The target is the PDZ domain of a putative protease from Campylobacter.

Target sequence: MKFKILSLFLAFNSLAFGAPRPSVEDLQLCYDKNKISQFDYHGHTAIALTGNLAAVLQEDNKSLEKIDYIKHDPYLGLYLIKMPTTLIAPFMMDEKDMKTDMWVNVLEDNATQTGHIKSLAGNLGEFDELSYSADKKGLLLCDCCLMVGIAKGGEKFIGNRYLRHFIKYNDVYYGDIGAVFDGVNGDLAVKSVYPFGLVSGKMQAGDKILSVNEIVPKDLRELNEMVLFAPKGSVLRFEILRADKKQLINIELPKAQDYEKSEHEAVKIAIEKALNNKIQSDKNTTKTITKKQSPKPKILNEYDILQKDYGFRLDKAMFITAITPNSPAHLAGFEVGDLIMQVEKKSVKSAKELQNKLNNYRVNHILVERDNFQFFIRLKK

Starting minibinder: MKKLTKKQKEEIVKIASEIGENDDNYQSNRRDILAKGGEDAATKLKKLKEKYYEDSSILSKQLEKLM

Predicted complex (target, then binder):
Amino acid sequence: MKFKILSLFLAFNSLAFGAPRPSVEDLQLCYDKNKISQFDYHGHTAIALTGNLAAVLQEDNKSLEKIDYIKHDPYLGLYLIKMPTTLIAPFMMDEKDMKTDMWVNVLEDNATQTGHIKSLAGNLGEFDELSYSADKKGLLLCDCCLMVGIAKGGEKFIGNRYLRHFIKYNDVYYGDIGAVFDGVNGDLAVKSVYPFGLVSGKMQAGDKILSVNEIVPKDLRELNEMVLFAPKGSVLRFEILRADKKQLINIELPKAQDYEKSEHEAVKIAIEKALNNKIQSDKNTTKTITKKQSPKPKILNEYDILQKDYGFRLDKAMFITAITPNSPAHLAGFEVGDLIMQVEKKSVKSAKELQNKLNNYRVNHILVERDNFQFFIRLKK
Amino acid sequence: MKKLTKKQKEEIVKIASEIGENDDNYQSNRRDILAKGGEDAATKLKKLKEKYYEDSSILSKQLEKLM
């Protein structure tokens, strides 16, 4: 009787130490909710990412070169396509809500395989890894039925953070400043500097990274991603510690040019200098100072209220014409030139209608069109 | 103007040529990996860039010592 009680207590305590493994029925519920978001595209697995954009998994030895696609990303092994019909994309889990003990599975009818996330890619050229080898490719779900990423089969998957970046541009773009960082003993520091890159002469080995754009990175992966996912033409403001003194270093990423072309030109300049043994080109930099103007605050129309409450200004055609720095719209990733199309998968045709719909919830998913791509932005008030 | 020996001029030209060749090889290899793709393309691109950065750093240091 004493040993039977102890056995029952240990079995009960084992269940209490972690989230229980989802049942086949639990996995099937997530399948039923999300199966509409995955489809066949010319013999390839395709996953809806937005209302009109999908990722197509590259299959071995097969190309879509004769099929109309926006881009091919060889780092991810994905094609980006635009579909003529409205797609139903799954909701992407925010990485801040991910837990080490959460259960994940690949979209499959009558699925039995499940496991955990083992590790996240530290930088470009690596993949996120599962704790198990998945038999299937496609949409990766948590037991909460939200999208976690795209499984490539086996242990590798593409996380949502890479997919959010993937849909922003019609070309293959990743931020690169020519610095290699490390995280030795919990300190984030410059390990090395590419001599022909953006940070040459500005950073050096041993510089400690305190913050980027006033955000303290939690680890090496986050630091790398602050660079990788930085928008074209943006300025990265590094606060560093060098010889016990803080310094601010600003690095401007190229706006619309090929990074590889810029590096190639930097190499040509370095070679010319070495052969001439004398000459250094100086370039003048022009700075523009802008001032903010206060609006007249009396009677507010719907355009004024949206700008006040969310930080974007609309025209009558629903295009964003201005974004207030540090506003909810700015932090959510809206940009000037975005066309607002839907709130929570329902069309909006006016600023008044948009204002009314945004008041219904604290968090809204807004379909926008940018540079011929449509995607959802998560707007939190 | 710095007065350089014939041997020093030859070494500067040699290292500058190696920097240019390293860059040309990187650009060519990168283009080929991007065009071919495949499931190992991400790993190949990462390793190619790491080697390119390492070799560039070595060659740049050698050149700086001569100048």

Every structure and binding outcome here is computed, and nothing has been measured.

## Position 4

What happens when the binder's Leu4, in its opening loop, changes to Lys?

Predicted affinity stays about level. Neither side chain keeps hold of the target, and despite new contacts elsewhere, the starting design remains the template, the best so far and the basis for further edits.

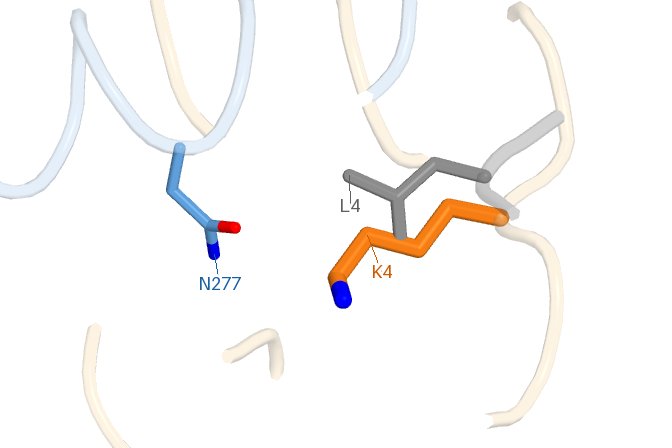
Leu4 to Lys near target Asn277, with the old side chain gray, the new one orange and the target blue. Dashes in these pictures mark polar contacts in a single prediction; the discussion ignores those that don't recur across predictions.

## Positions 16 and 53

How does the binder fare with Ala16 to Glu in helix 1 and Tyr53 to Ile in helix 2?

Predicted affinity decreases sharply. In the template, Ala16 rests against target Leu275, while Tyr53 hydrogen-bonds to target Asp176 and Glu263 and lies against Gly178 and Tyr194. The new design cannot be placed reliably. A charge beside leucine or the loss of those hydrogen bonds could be responsible.

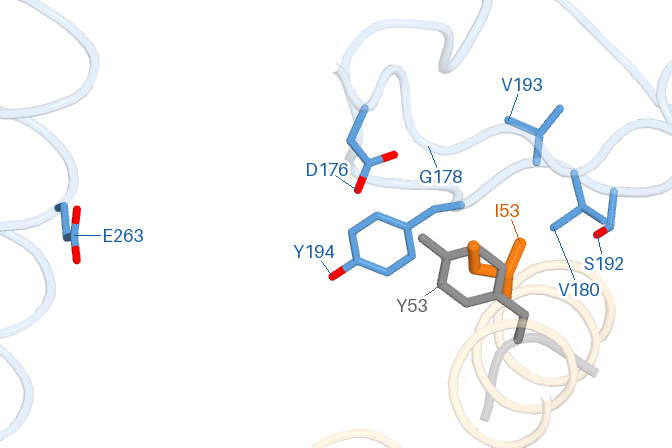
Tyr53 to Ile among target Asp176, Tyr194 and Glu263.

## Positions 1 and 42

What follows from Met1 to Glu at the binder's tip, with Ala42 to Gln in helix 2?

The pair is computed to be unfavorable, and its placement is uncertain. Met1 has no lasting contact in the template, whereas Ala42 nestles against target Tyr75, Gly125 and Phe127. Glutamine may be too large there, though its effect is not isolated.

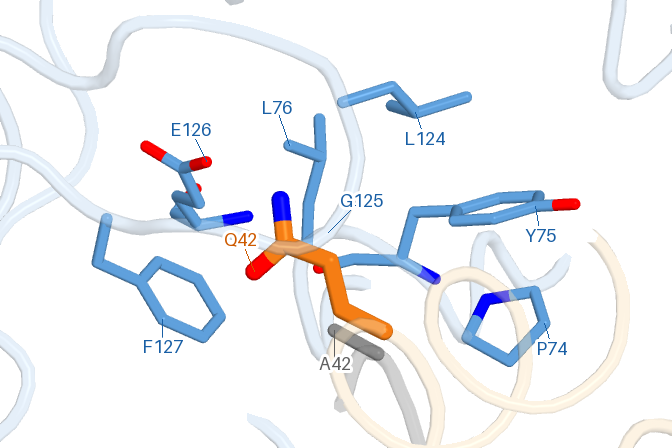
Ala42 to Gln beside target Tyr75, Gly125 and Phe127.

## Position 53

What does the binder edit Tyr53 to Lys do on its own?

It brings a large decrease in predicted affinity, with no dependable bound arrangement. Lysine might seem suited to the target's acidic Asp176 and Glu263, but a positive charge alone apparently cannot replace tyrosine's hydrogen bonds and ring packing.

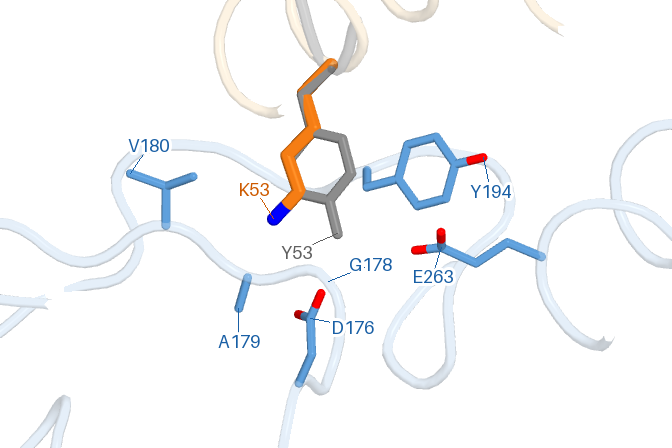
Tyr53 to Lys among target Asp176, Tyr194 and Glu263.

## Positions 42 and 49

What if helix 2 takes both Ala42 to Leu and Lys49 to Arg?

This design is computed to be strongly unfavorable, and its binding mode is unresolved. Leucine may crowd target Tyr75 and Phe127, or arginine may disturb the salt bridge that Lys49 makes with target Asp176.

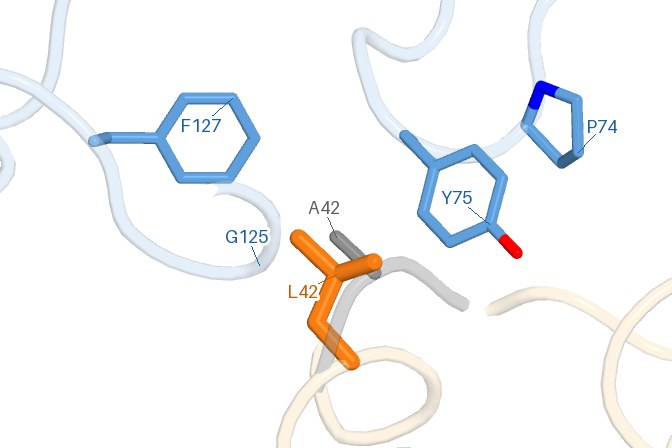
Ala42 to Leu beside target Tyr75 and Phe127.

## Position 52

How does Tyr52 to Val, in helix 2, affect the design?

Predicted affinity is essentially unchanged, so the template stays. Tyrosine hydrogen-bonds to and leans on target Tyr194, which valine only grazes. Those contacts seem dispensable in this template, perhaps offset by binder Tyr26 now meeting target Glu260.

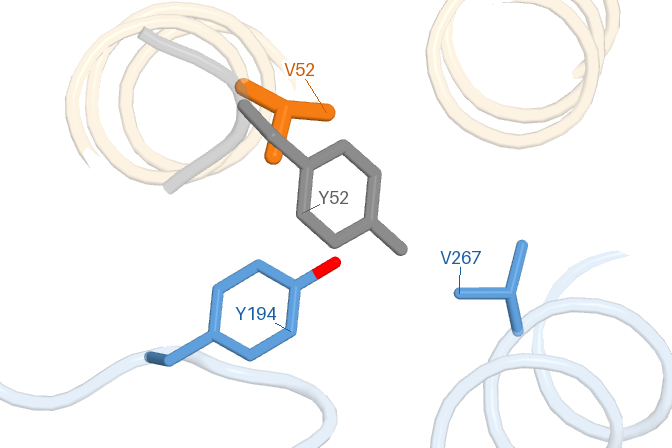
Tyr52 to Val near target Tyr194 and Val267.

## Position 53 again

What comes of Tyr53 to Arg in helix 2?

Predicted affinity increases greatly, and this design becomes the template. Arginine replaces tyrosine's hydrogen bonds with salt bridges to target Asp176 and Glu263 while still lying against Tyr194. Its flat, charged end probably combines packing and charge pairing in a way lysine cannot. Elsewhere, binder Asp24 picks up target Lys316 and Ala317, while binder Lys49 loses its salt bridge.

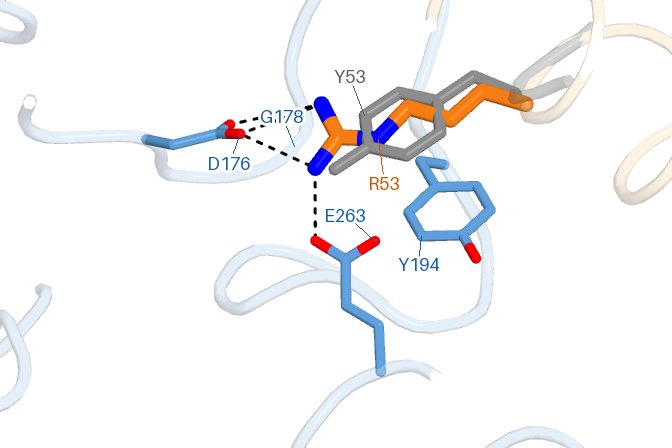
Tyr53 to Arg among target Asp176, Tyr194 and Glu263.

## Positions 23 and 39

With Arg53 in place, what do Asp23 to Tyr in helix 1 and Glu39 to Thr in the connecting loop do?

Together they are computed to be favorable, and both join the template. Tyr23 gives up aspartate's hydrogen bond to target His264 and spreads across Glu263, His264 and Val267. Glu39 sits near the like-charged target Asp60, whereas Thr39 hydrogen-bonds to it through both backbone and side chain.

The binder shifts, its Gly38 backbone bonds to target Gln58, and its Lys49 regains the bridge to target Asp176. Broader packing and relief of repulsion may both contribute.

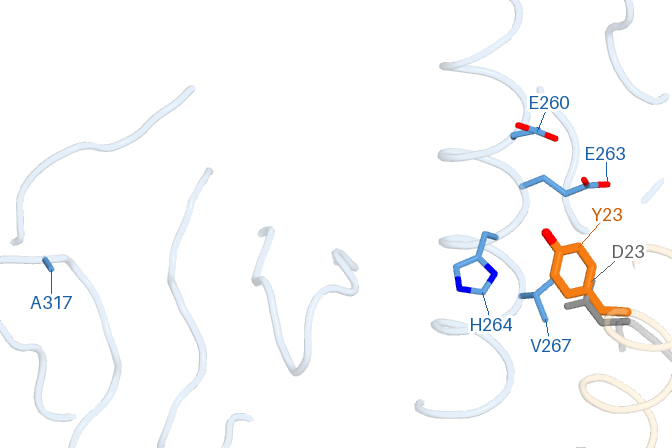
Asp23 to Tyr beside target Glu263, His264 and Val267.

## Position 52 again

How does this template respond to Tyr52 to Phe in helix 2?

Predicted affinity decreases steeply. Without the hydroxyl, the hydrogen bond to target Tyr194 disappears, the ring only brushes Tyr194 and Glu263, and the binder moves. Valine also lacks that hydroxyl yet is tolerated in the starting design, so the cost may depend on the template or on how the ring settles.

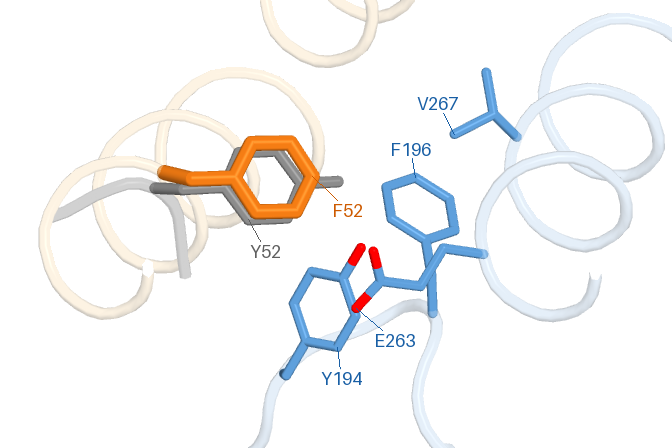
Tyr52 to Phe near target Tyr194 and Glu263.

## Position 39

What is the effect of Thr39 to Ser in the binder's connecting loop?

The edit is computed to be roughly neutral, and Thr39 stays. The binder shifts, and serine keeps only the backbone hydrogen bond to target Asp60, suggesting that threonine's side-chain contacts add little.

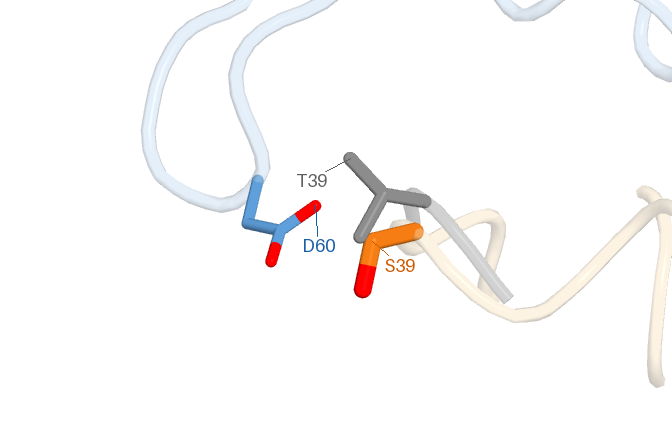
Thr39 to Ser beside target Asp60.

## Position 67

What about Met67 to Gln at the binder's tail?

Predicted affinity holds about steady, and the template is kept. Methionine lies along target Lys273, Ala274 and Asn277, while glutamine hardly reaches them, so this packing appears to matter little.

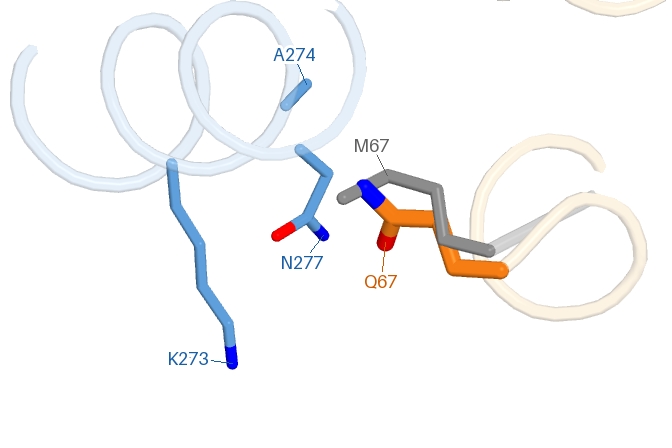
Met67 to Gln near target Lys273, Ala274 and Asn277.

## Positions 30 and 42

Where do Arg30 to Lys in helix 1 and Ala42 to Gly in helix 2 lead?

Predicted affinity decreases. Lys30 preserves the salt bridge to target Glu260. Gly42 trades alanine's packing against target Tyr75 and Phe127 for a hydrogen bond between its backbone and that of target Pro74, and the binder repositions. The missing methyl group is a plausible cause, but neither edit is tested alone.

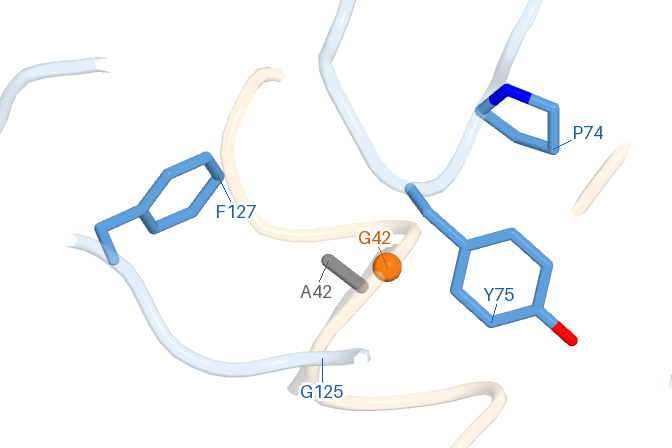
Ala42 to Gly beside target Pro74, Tyr75 and Phe127.

## Position 20

What does Gly20 to Phe do in helix 1?

It is computed to be highly unfavorable. Glycine scarcely meets target Ile271, whereas phenylalanine presses on His264, Lys268 and Ile271. The bulk seems to displace the binder, whose Ile19 leaves target Phe196 and whose Tyr23 leaves target Glu263.

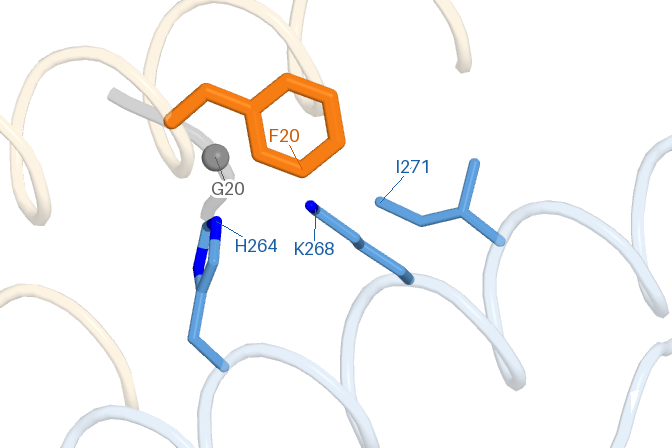
Gly20 to Phe among target His264, Lys268 and Ile271.

## Positions 34 and 56

How do Leu34 to Ile in helix 1 and Ser56 to Arg in helix 2 play out?

Predicted affinity decreases greatly, and no trustworthy placement emerges. In the template, Leu34 touches target Pro74, and Ser56 fits against target Tyr194 and Pro195. Arginine may be too long for that space, though isoleucine's different branching could also matter.

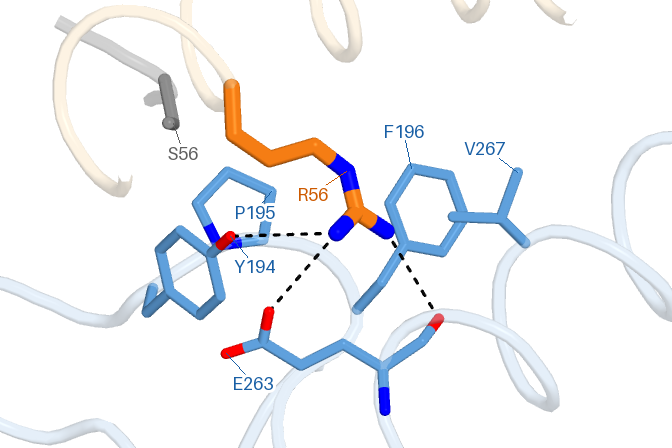
Ser56 to Arg near target Tyr194, Pro195 and Phe196.

## What the target wants

The best design overall carries Asp23 to Tyr, Glu39 to Thr and Tyr53 to Arg, and its predicted affinity is far above that of the start.

Final sequence: MKKLTKKQKEEIVKIASEIGENYDNYQSNRRDILAKGGTDAATKLKKLKEKYREDSSILSKQLEKLM

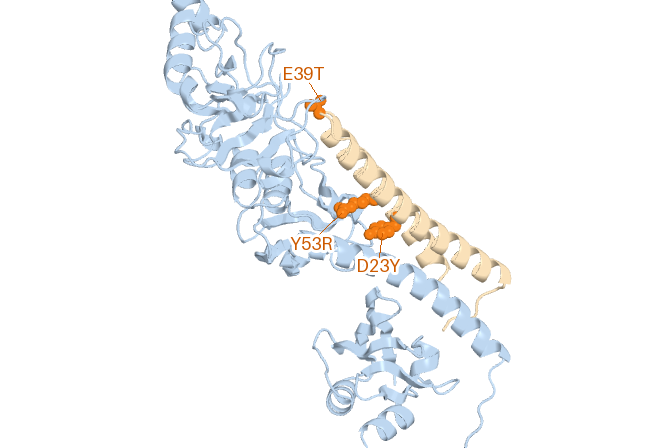
The final complex, with the target pale blue, the binder pale orange and the edited Tyr23, Thr39 and Arg53 side chains as orange spheres.

The predictions most clearly favor arginine at binder position 53, paired with target Asp176 and resting on Tyr194. As a pair, they also favor tyrosine at 23, against the target helix around His264, and a small, uncharged polar residue at 39, beside target Asp60. With these in place, they favor keeping tyrosine at 52 for its bond to target Tyr194, and glycine at 20.

Lysine at 53 and phenylalanine at 20 or 52 are predicted liabilities. Less certainly, because the evidence comes from paired edits, the predictions favor alanine at 42 against target Tyr75 and Phe127, and small, uncharged side chains at 16 and 56. Positions 4 and 67 appear more forgiving.